Q: The target is an acyl carrier protein from Burkholderia: MTHTIDITETIHNTCRSVLGIPDLQSDEDFFERGVSSLTIVELQIQIEQLVQRQVPTSKLMAAPTVQGWSQVYREAAAS

The starting design is an antibody Fv, numbered sequentially along each chain: VH: EVQLVESGGGLVKPGGSLKLSCAASGFTFSEYRMSWVRQSPEKRLEWVATIFYVGGAAYYPDSVKGRFTISRDNAKNTLYLQMSSLRSDDTAIYYCTRHSRYRSYFAYWGQGTILTVSS VL: DIVVTQSPKFMSTSAGDRVSITCKARQDIRNALNWYQQKPGQSPKLLIYRASNRHTGVPDRFTGSGSGTDFTLTISSVQSEDVADYFCQQSYEYPFTFGAGTKLELK

Folding the sequences together gives this model.
Amino acid sequence: MTHTIDITETIHNTCRSVLGIPDLQSDEDFFERGVSSLTIVELQIQIEQLVQRQVPTSKLMAAPTVQGWSQVYREAAAS
Amino acid sequence: EVQLVESGGGLVKPGGSLKLSCAASGFTFSEYRMSWVRQSPEKRLEWVATIFYVGGAAYYPDSVKGRFTISRDNAKNTLYLQMSSLRSDDTAIYYCTRHSRYRSYFAYWGQGTILTVSS
Amino acid sequence: DIVVTQSPKFMSTSAGDRVSITCKARQDIRNALNWYQQKPGQSPKLLIYRASNRHTGVPDRFTGSGSGTDFTLTISSVQSEDVADYFCQQSYEYPFTFGAGTKLELK
Repeated sequence: MTHTIDITETIHNTCRSVLGIPDLQSDEDFFERGVSSLTIVELQIQIEQLVQRQVPTSKLMAAPTVQGWSQVYREAAAS
Repeated sequence: EVQLVESGGGLVKPGGSLKLSCAASGFTFSEYRMSWVRQSPEKRLEWVATIFYVGGAAYYPDSVKGRFTISRDNAKNTLYLQMSSLRSDDTAIYYCTRHSRYRSYFAYWGQGTILTVSS
Repeated sequence: DIVVTQSPKFMSTSAGDRVSITCKARQDIRNALNWYQQKPGQSPKLLIYRASNRHTGVPDRFTGSGSGTDFTLTISSVQSEDVADYFCQQSYEYPFTFGAGTKLELK
């Protein structure tokens, strides 16, 4: 059986768990929900360990939503 | 009252370029995600671009990626769509849309501007 | 890409009838499904957002329901001004996609 990471679902589950926001929607701006920039960086570290891809933090800050991050990581090269 | 007024549509030959503009008023432009959505002659709706409020993050479907560039000038309250390498299947009405606050659905639509790509 | 499939394509009905339009997503999109109304000669207008929330000014006869993959727009008593094309659209992930539309006409 081939192991395949679903990047969108991984990001969604990680964001809800780490941020403690179980009703977080994929289009919801993290800063509108009160998430700090430090928490964003901590979240980035955890996601990148799971999906084995790396992106500049500035790209994540420019579109701070699950759907935005999912697209950024889908386009990134695997590490 | 939210107002979105598109301009810049016209007749262009295949391979040509055109830039659309959308003048926005009645809201704090810099605080909203903005998009372009087009409607074909067959009345099919297609999302073609989104830009975030900072003006750095932009997203496109594969059908236009590499040919279209969305941009915004927050000082002028204006959204743009630069189109190049135009094809006949880019013929459509192009709508400027504003999202709802902090969410991704298209809450307000302009009246549209018509692009025709034909020999 | 998340395909959304809309049915029926055409609907001919009488004033006062209850009608339903369905939209089916190929995968779970939670509640990230929106409905738009486009009257003849007009641009689209937001009708329902996040599956079940009426946009400002939308009459009570319009009801959105569903979650996951199956969504329904219901018009409880069709009025003459409801003659329009109706579109669903998923906003769960990029690229955002629309249904092919439903044309509602009165007999």

How does it sit?

A: Heavy CDR-H3 lies against the target's acidic loop, D27 to D29, while CDR-H2 covers target A62 to T65 and the helix beyond. Light CDR-L3 gathers around target Q67, and CDR-L1 approaches the helix bearing R16. All structures and outcomes here come from computation, with no experimental confirmation.

Q: Each variant builds on the incumbent, the best design so far. Light Y92 rests against target S26, and its backbone hydrogen-bonds to S26 and Q67. Does light Y92S improve binding?

A: No, predicted binding declines sharply. Serine keeps only the backbone bond to Q67, and light R30 and Y94 also lose contacts. The ring probably helps seat the light chain.

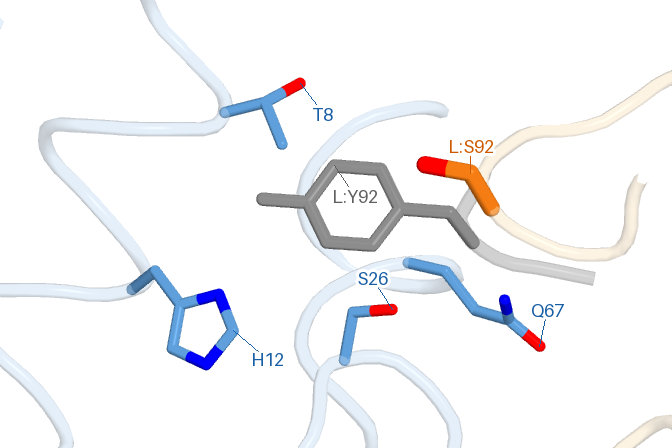
Light Y92S near target T8, H12, S26 and Q67, with the old side chain gray, the new one orange and target residues blue. Here and below, any dashes link polar atoms that lie close in one sampled model; the text follows the consensus of the predictions, so the two can differ.

Q: Imagine heavy R33P and F52L with light R30S and S91D. Heavy R33 bonds to the target's D27 backbone, and F52 covers A63 to T65. Light R30 lies against target R16, and the S91 backbone bonds to Q67. How would affinity compare?

A: Predicted affinity is far lower. The variant has no reliable placement on the target, so neither new contacts nor individual blame can be assigned.

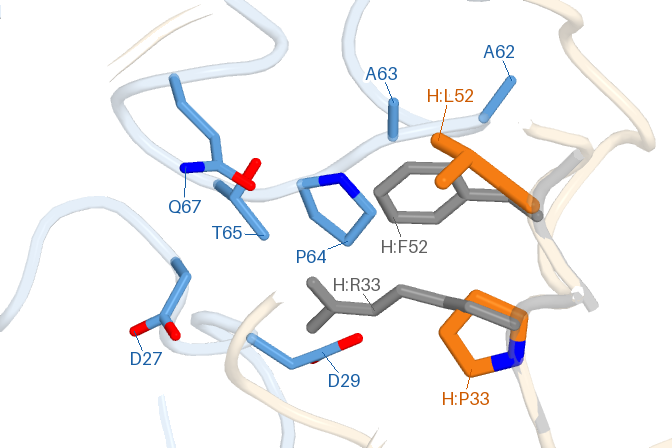
Heavy F52L and R33P, laid onto the earlier design's pose, near target D27, D29, A62 to T65 and Q67.

Q: Heavy Y53 hydrogen-bonds to target D29. Does heavy Y53L strengthen the hold?

A: No, modelled binding gets weaker. Leucine makes no lasting contact, presumably because it is shorter and offers the carboxylate no hydrogen-bond donor.

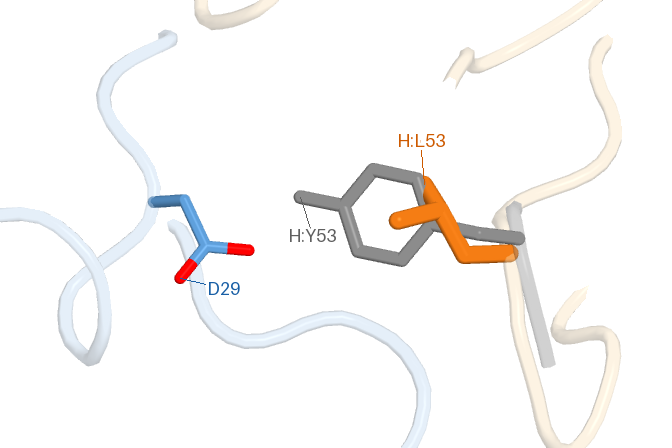
Heavy Y53L beside target D29.

Q: Take heavy Y59L and Y102D with light S91R and F96D. Heavy Y59 lies over target A63, G68 and Q71, and Y102 against D29 and E32. Both light residues touch target Q67. What is the expected affinity change?

A: A large predicted decrease, with no trustworthy pose. Losing aromatic rings and placing aspartate by an acidic patch could both hurt, but the edits cannot be separated.

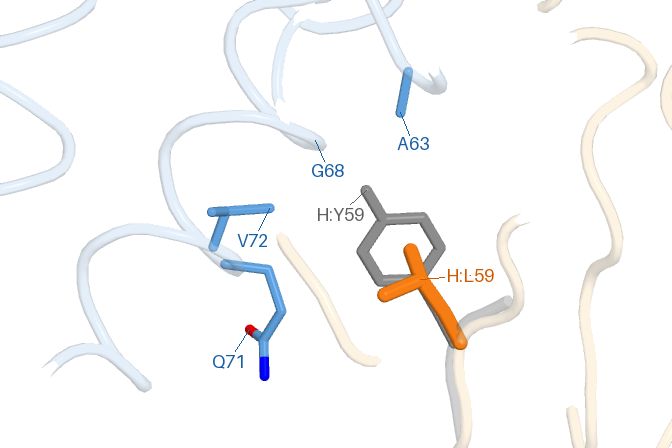
Heavy Y59L, laid onto the earlier design's pose, near target A63, G68, Q71 and V72.

Q: Heavy Y53H changes the tyrosine that bonds to target D29. Keep, cut or indifferent?

A: Cut; predicted binding worsens. Histidine finds no stable contact. It can donate a hydrogen bond, but may lack tyrosine's reach.

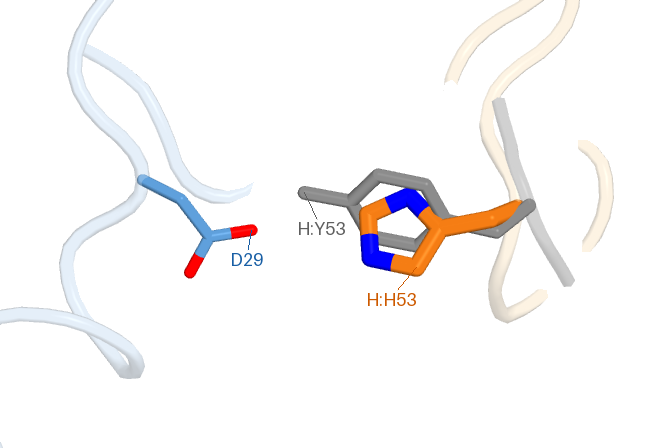
Heavy Y53H beside target D29.

Q: Next come heavy R33Y and Y102K with light Y92S and F96Y. The old heavy residues touch target D27, D29 and E32; the light ones touch S26 and Q67. Is binding improved?

A: No, computed binding declines steeply. Heavy Y33 bonds to target D29, K102 leans on it, and light Y96 bonds to Q67. However, the packing against S26 disappears, along with contacts at T8, R16 and T65. Light Y92S, costly by itself, may be explanation enough.

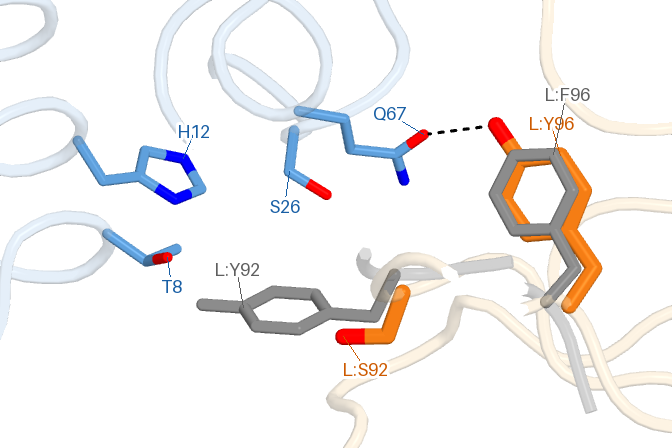
Light Y92S and F96Y near target T8, H12, S26 and Q67.

Q: Suppose the only edit is heavy Y102G, replacing the ring that lies against target D29 and E32. How would affinity compare?

A: Predicted affinity is higher, and this becomes the incumbent. Glycine merely grazes target D27 to D29 and E32, and a couple of contacts elsewhere fade, so contacts do not explain the gain. Perhaps less bulk or a freer backbone lets CDR-H3 settle against the acidic loop.

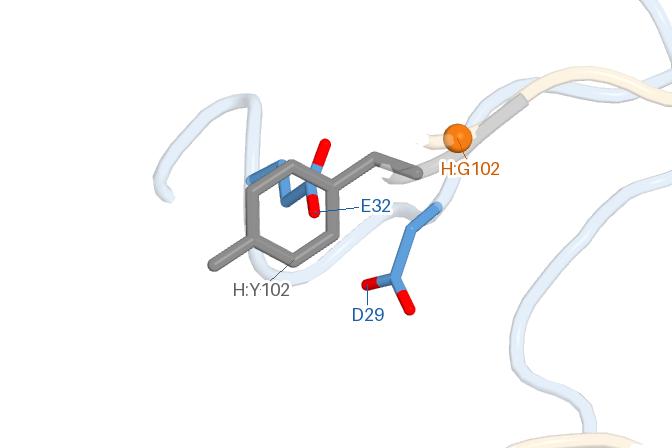
Heavy Y102G near target D29 and E32.

Q: Consider heavy A57L and R103Y with light S91T and E93T. Heavy A57 touches target A62, and R103 forms salt bridges with D27 and E28. Light S91 bonds to target Q67, while E93 bonds to T8 and pairs with R74. Is the hold stronger?

A: No, it is predicted to weaken. Heavy L57 reaches target A63 and Y103 bonds to E28; light T91 keeps the Q67 bond and T93 bonds to T8 and R74. Trading salt bridges for neutral contacts is a plausible cost, though no edit is isolated.

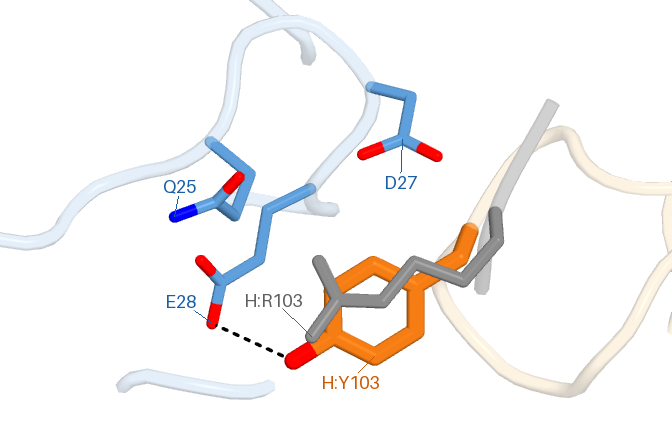
Heavy R103Y near target Q25, D27 and E28.

Q: What change is expected from heavy E31S, G102R and F106M with light S91D? Heavy E31 and F106 have no regular target contact, G102 skims the acidic loop, and the light S91 backbone bonds to target Q67.

A: A decrease in predicted affinity. Heavy S31 and M106 stay out of contact. Heavy R102 lands near the target's R33, and light D91, still bonded to Q67, near its D27. Heavy R103 also loses its bridge to E28. Either like-charge pairing could contribute, as could renewed bulk at heavy 102.

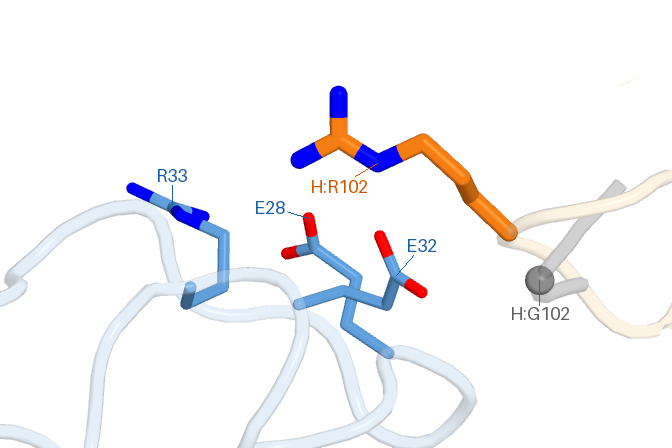
Heavy G102R near target E28, E32 and R33.

Q: Light Y94 rests on target Q67 and Q71. What is the call on light Y94F?

A: Indifferent; modelled binding is about flat, so the incumbent stays. Phenylalanine covers the same glutamines, suggesting that the hydroxyl adds little.

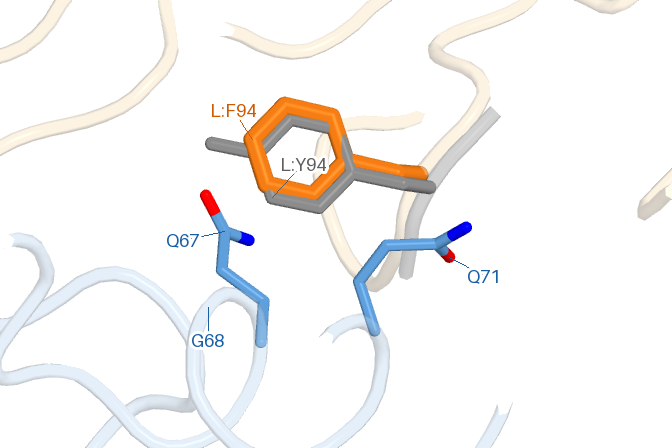
Light Y94F near target Q67, G68 and Q71.

Q: Now heavy S104G and Y105H with light R30Q and Y92V. Heavy S104 bonds to target D27 and Q67, and Y105 brushes D27. Light R30 bonds to target H12 and N13 close to R16, and Y92 lies against T8 and S26. Does binding improve?

A: No, predicted binding falls a long way. Heavy G104 keeps only its backbone bond to D27, and H105 still brushes that residue. Light Q30 bonds to R16, while V92 retains the backbone bonds without the packing. The missing light Y92 ring is again a suspect, though not the only one.

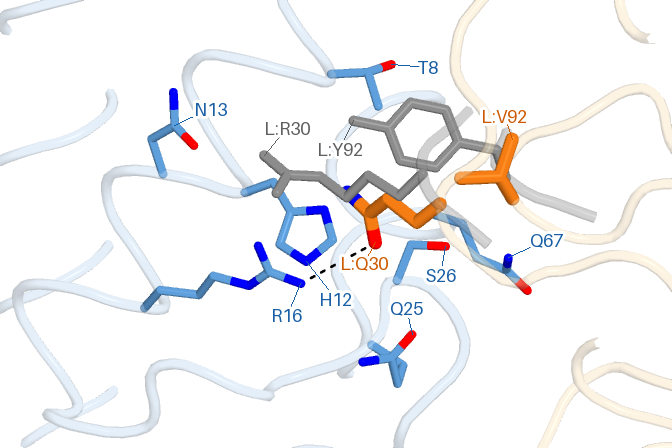
Light Y92V and R30Q near target T8, H12, N13, R16, Q25, S26 and Q67.

Q: In the incumbent, heavy Y53 only grazes target D29 and E32. How would affinity compare with heavy Y53S?

A: It is predicted to be lower. Serine has no dependable contact, and heavy A57 loses its backbone bond to target A62. Given leucine and histidine too, tyrosine's long ring may both reach D29 and steady CDR-H2.

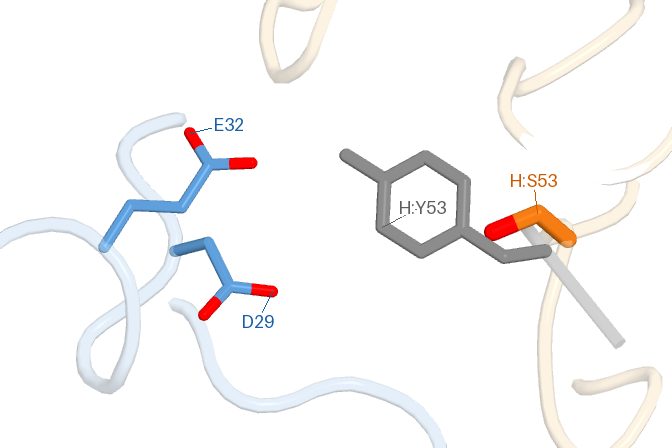
Heavy Y53S near target D29 and E32.

Q: Light R30 bonds to target H12 and N13 and lies against H12 and R16. Does light R30Y strengthen the hold?

A: Yes, it strengthens predicted binding and is carried forward. Tyrosine bonds to target E9 and rests on H12, which light Y92 now engages as well. The likely benefit combines relief from the positive charge of R16 with a better fit around the histidine.

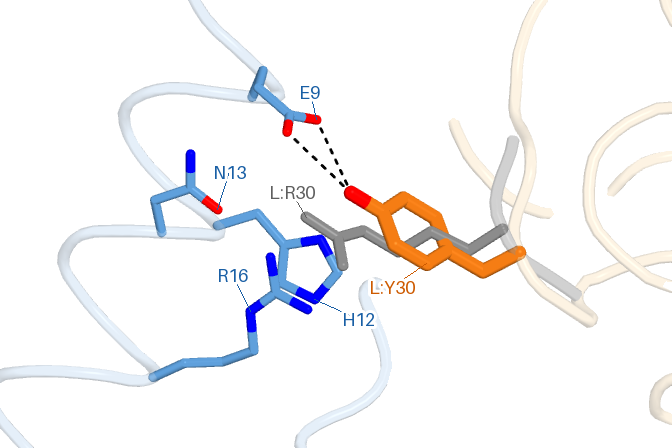
Light R30Y near target E9, H12, N13 and R16.

Q: Light F96 sits against target Q67. What is the expected affinity change for light F96Y alone?

A: A computed decrease. Tyrosine keeps the packing and adds a hydrogen bond to Q67, so the contacts leave the loss unexplained. The hydroxyl may crowd the site or be costly to strip of water.

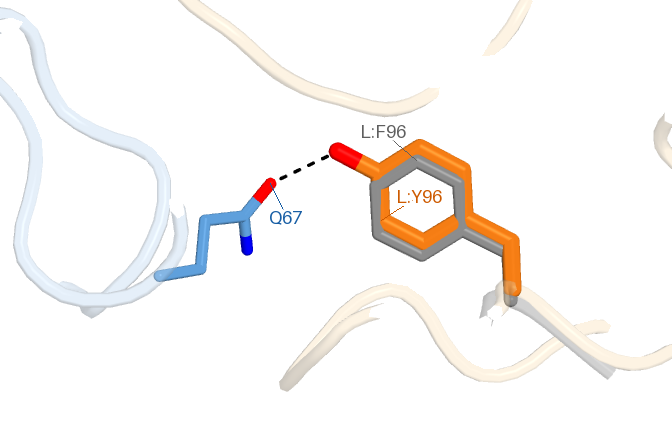
Light F96Y beside target Q67.

Q: Give me a call on heavy R101K and R103Y with light S91T and Y92S. Heavy R101 pairs with target E32, and R103 with D27 and E28. Light S91 bonds to target Q67, and Y92 covers T8, H12 and S26.

A: Cut; predicted binding worsens greatly. Heavy K101 merely touches E32, and Y103 hydrogen-bonds to E28 without the salt bridges. Light T91 and S92 keep only backbone bonds. Losing both the charge pairs and the light Y92 ring probably adds up.

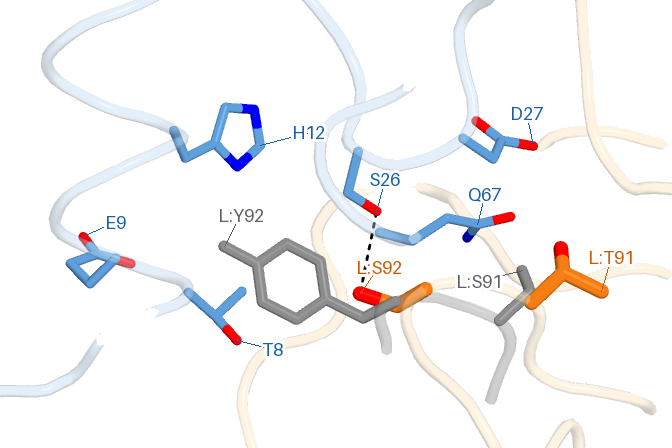
Light Y92S and S91T near target T8, E9, H12, S26, D27 and Q67.

Q: With light Y30 in place, light Y94 still rests on target Q67 and Q71. Does light Y94F improve binding here?

A: No, predicted binding is on a par, and the incumbent stands. The same contacts persist, again suggesting that the ring does the work.

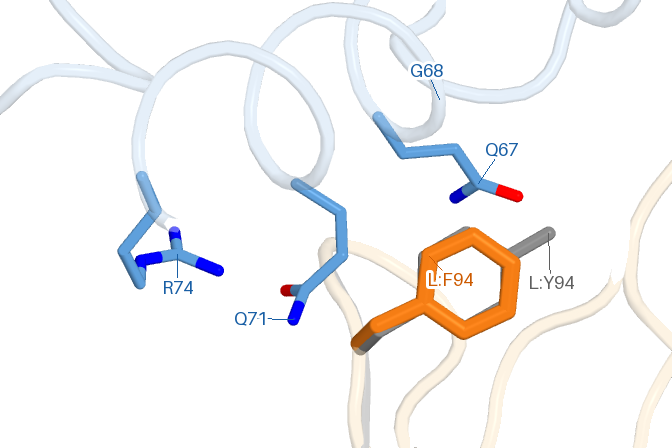
Light Y94F near target Q67, G68, Q71 and R74.

Q: Imagine heavy Y59F and F106M with light S91D and Y94F. Heavy Y59 covers target A63, G68 and Q71 and bonds to the G68 backbone; F106 has no regular target contact. Light S91 bonds to target Q67, and Y94 lies on Q67 and Q71. How would affinity compare?

A: Predicted affinity is higher, and all four edits are kept. Heavy F59 gives up the hydrogen bond but extends to target V72, while M106 stays out of contact. Light F94 holds its place, and D91 keeps the Q67 bond despite the nearby charge of D27. Heavy G102 gains a backbone bond to D29 and S104 another bond to D27, though R103 loses its bridge to E28.

A nonpolar ring may suit the patch around target A63 and V72, but heavy Y59F never appears alone, so the credit belongs to the set.

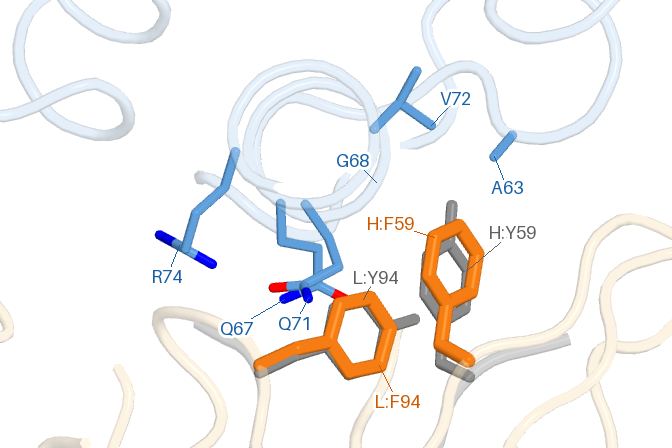
Heavy Y59F and light Y94F near target A63, Q67, G68, Q71, V72 and R74.

Q: Which design is best overall?

A: That last variant, with heavy Y59F, Y102G and F106M and light R30Y, S91D and Y94F. Its modelled interface is confident, and its predicted binding is far better than the starting design's.

Its sequence is: VH: EVQLVESGGGLVKPGGSLKLSCAASGFTFSEYRMSWVRQSPEKRLEWVATIFYVGGAAFYPDSVKGRFTISRDNAKNTLYLQMSSLRSDDTAIYYCTRHSRGRSYMAYWGQGTILTVSS VL: DIVVTQSPKFMSTSAGDRVSITCKARQDIYNALNWYQQKPGQSPKLLIYRASNRHTGVPDRFTGSGSGTDFTLTISSVQSEDVADYFCQQDYEFPFTFGAGTKLELK

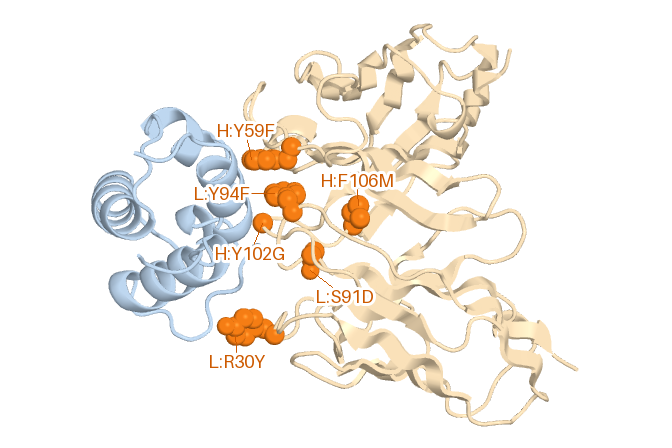
The whole final complex, with the target pale blue, the binder pale orange and side chains that differ from the start as orange spheres.

Q: What does this target want from a binder?

A: The predictions favor tyrosines at light 30 and 92, around target E9, H12 and S26, and at heavy 53, facing D29. Target Q67 and Q71 suit aromatic rings: phenylalanine at light 96, and either phenylalanine or tyrosine at light 94. Phenylalanines at heavy 52 and 59 cover the patch from target A63 to V72, though their separate contributions are uncertain.

At the acidic loop, the predictions favor glycine at heavy 102. On evidence from combined edits only, they also support arginines at heavy 101 and 103 for target E32 and D27, serine at heavy 104, and glutamate at light 93 opposite target R74.

They argue against shrinking light Y92 or heavy Y53, adding a hydroxyl at light 96, restoring bulk at heavy 102, and leaving a positive charge at light 30 beside target R16.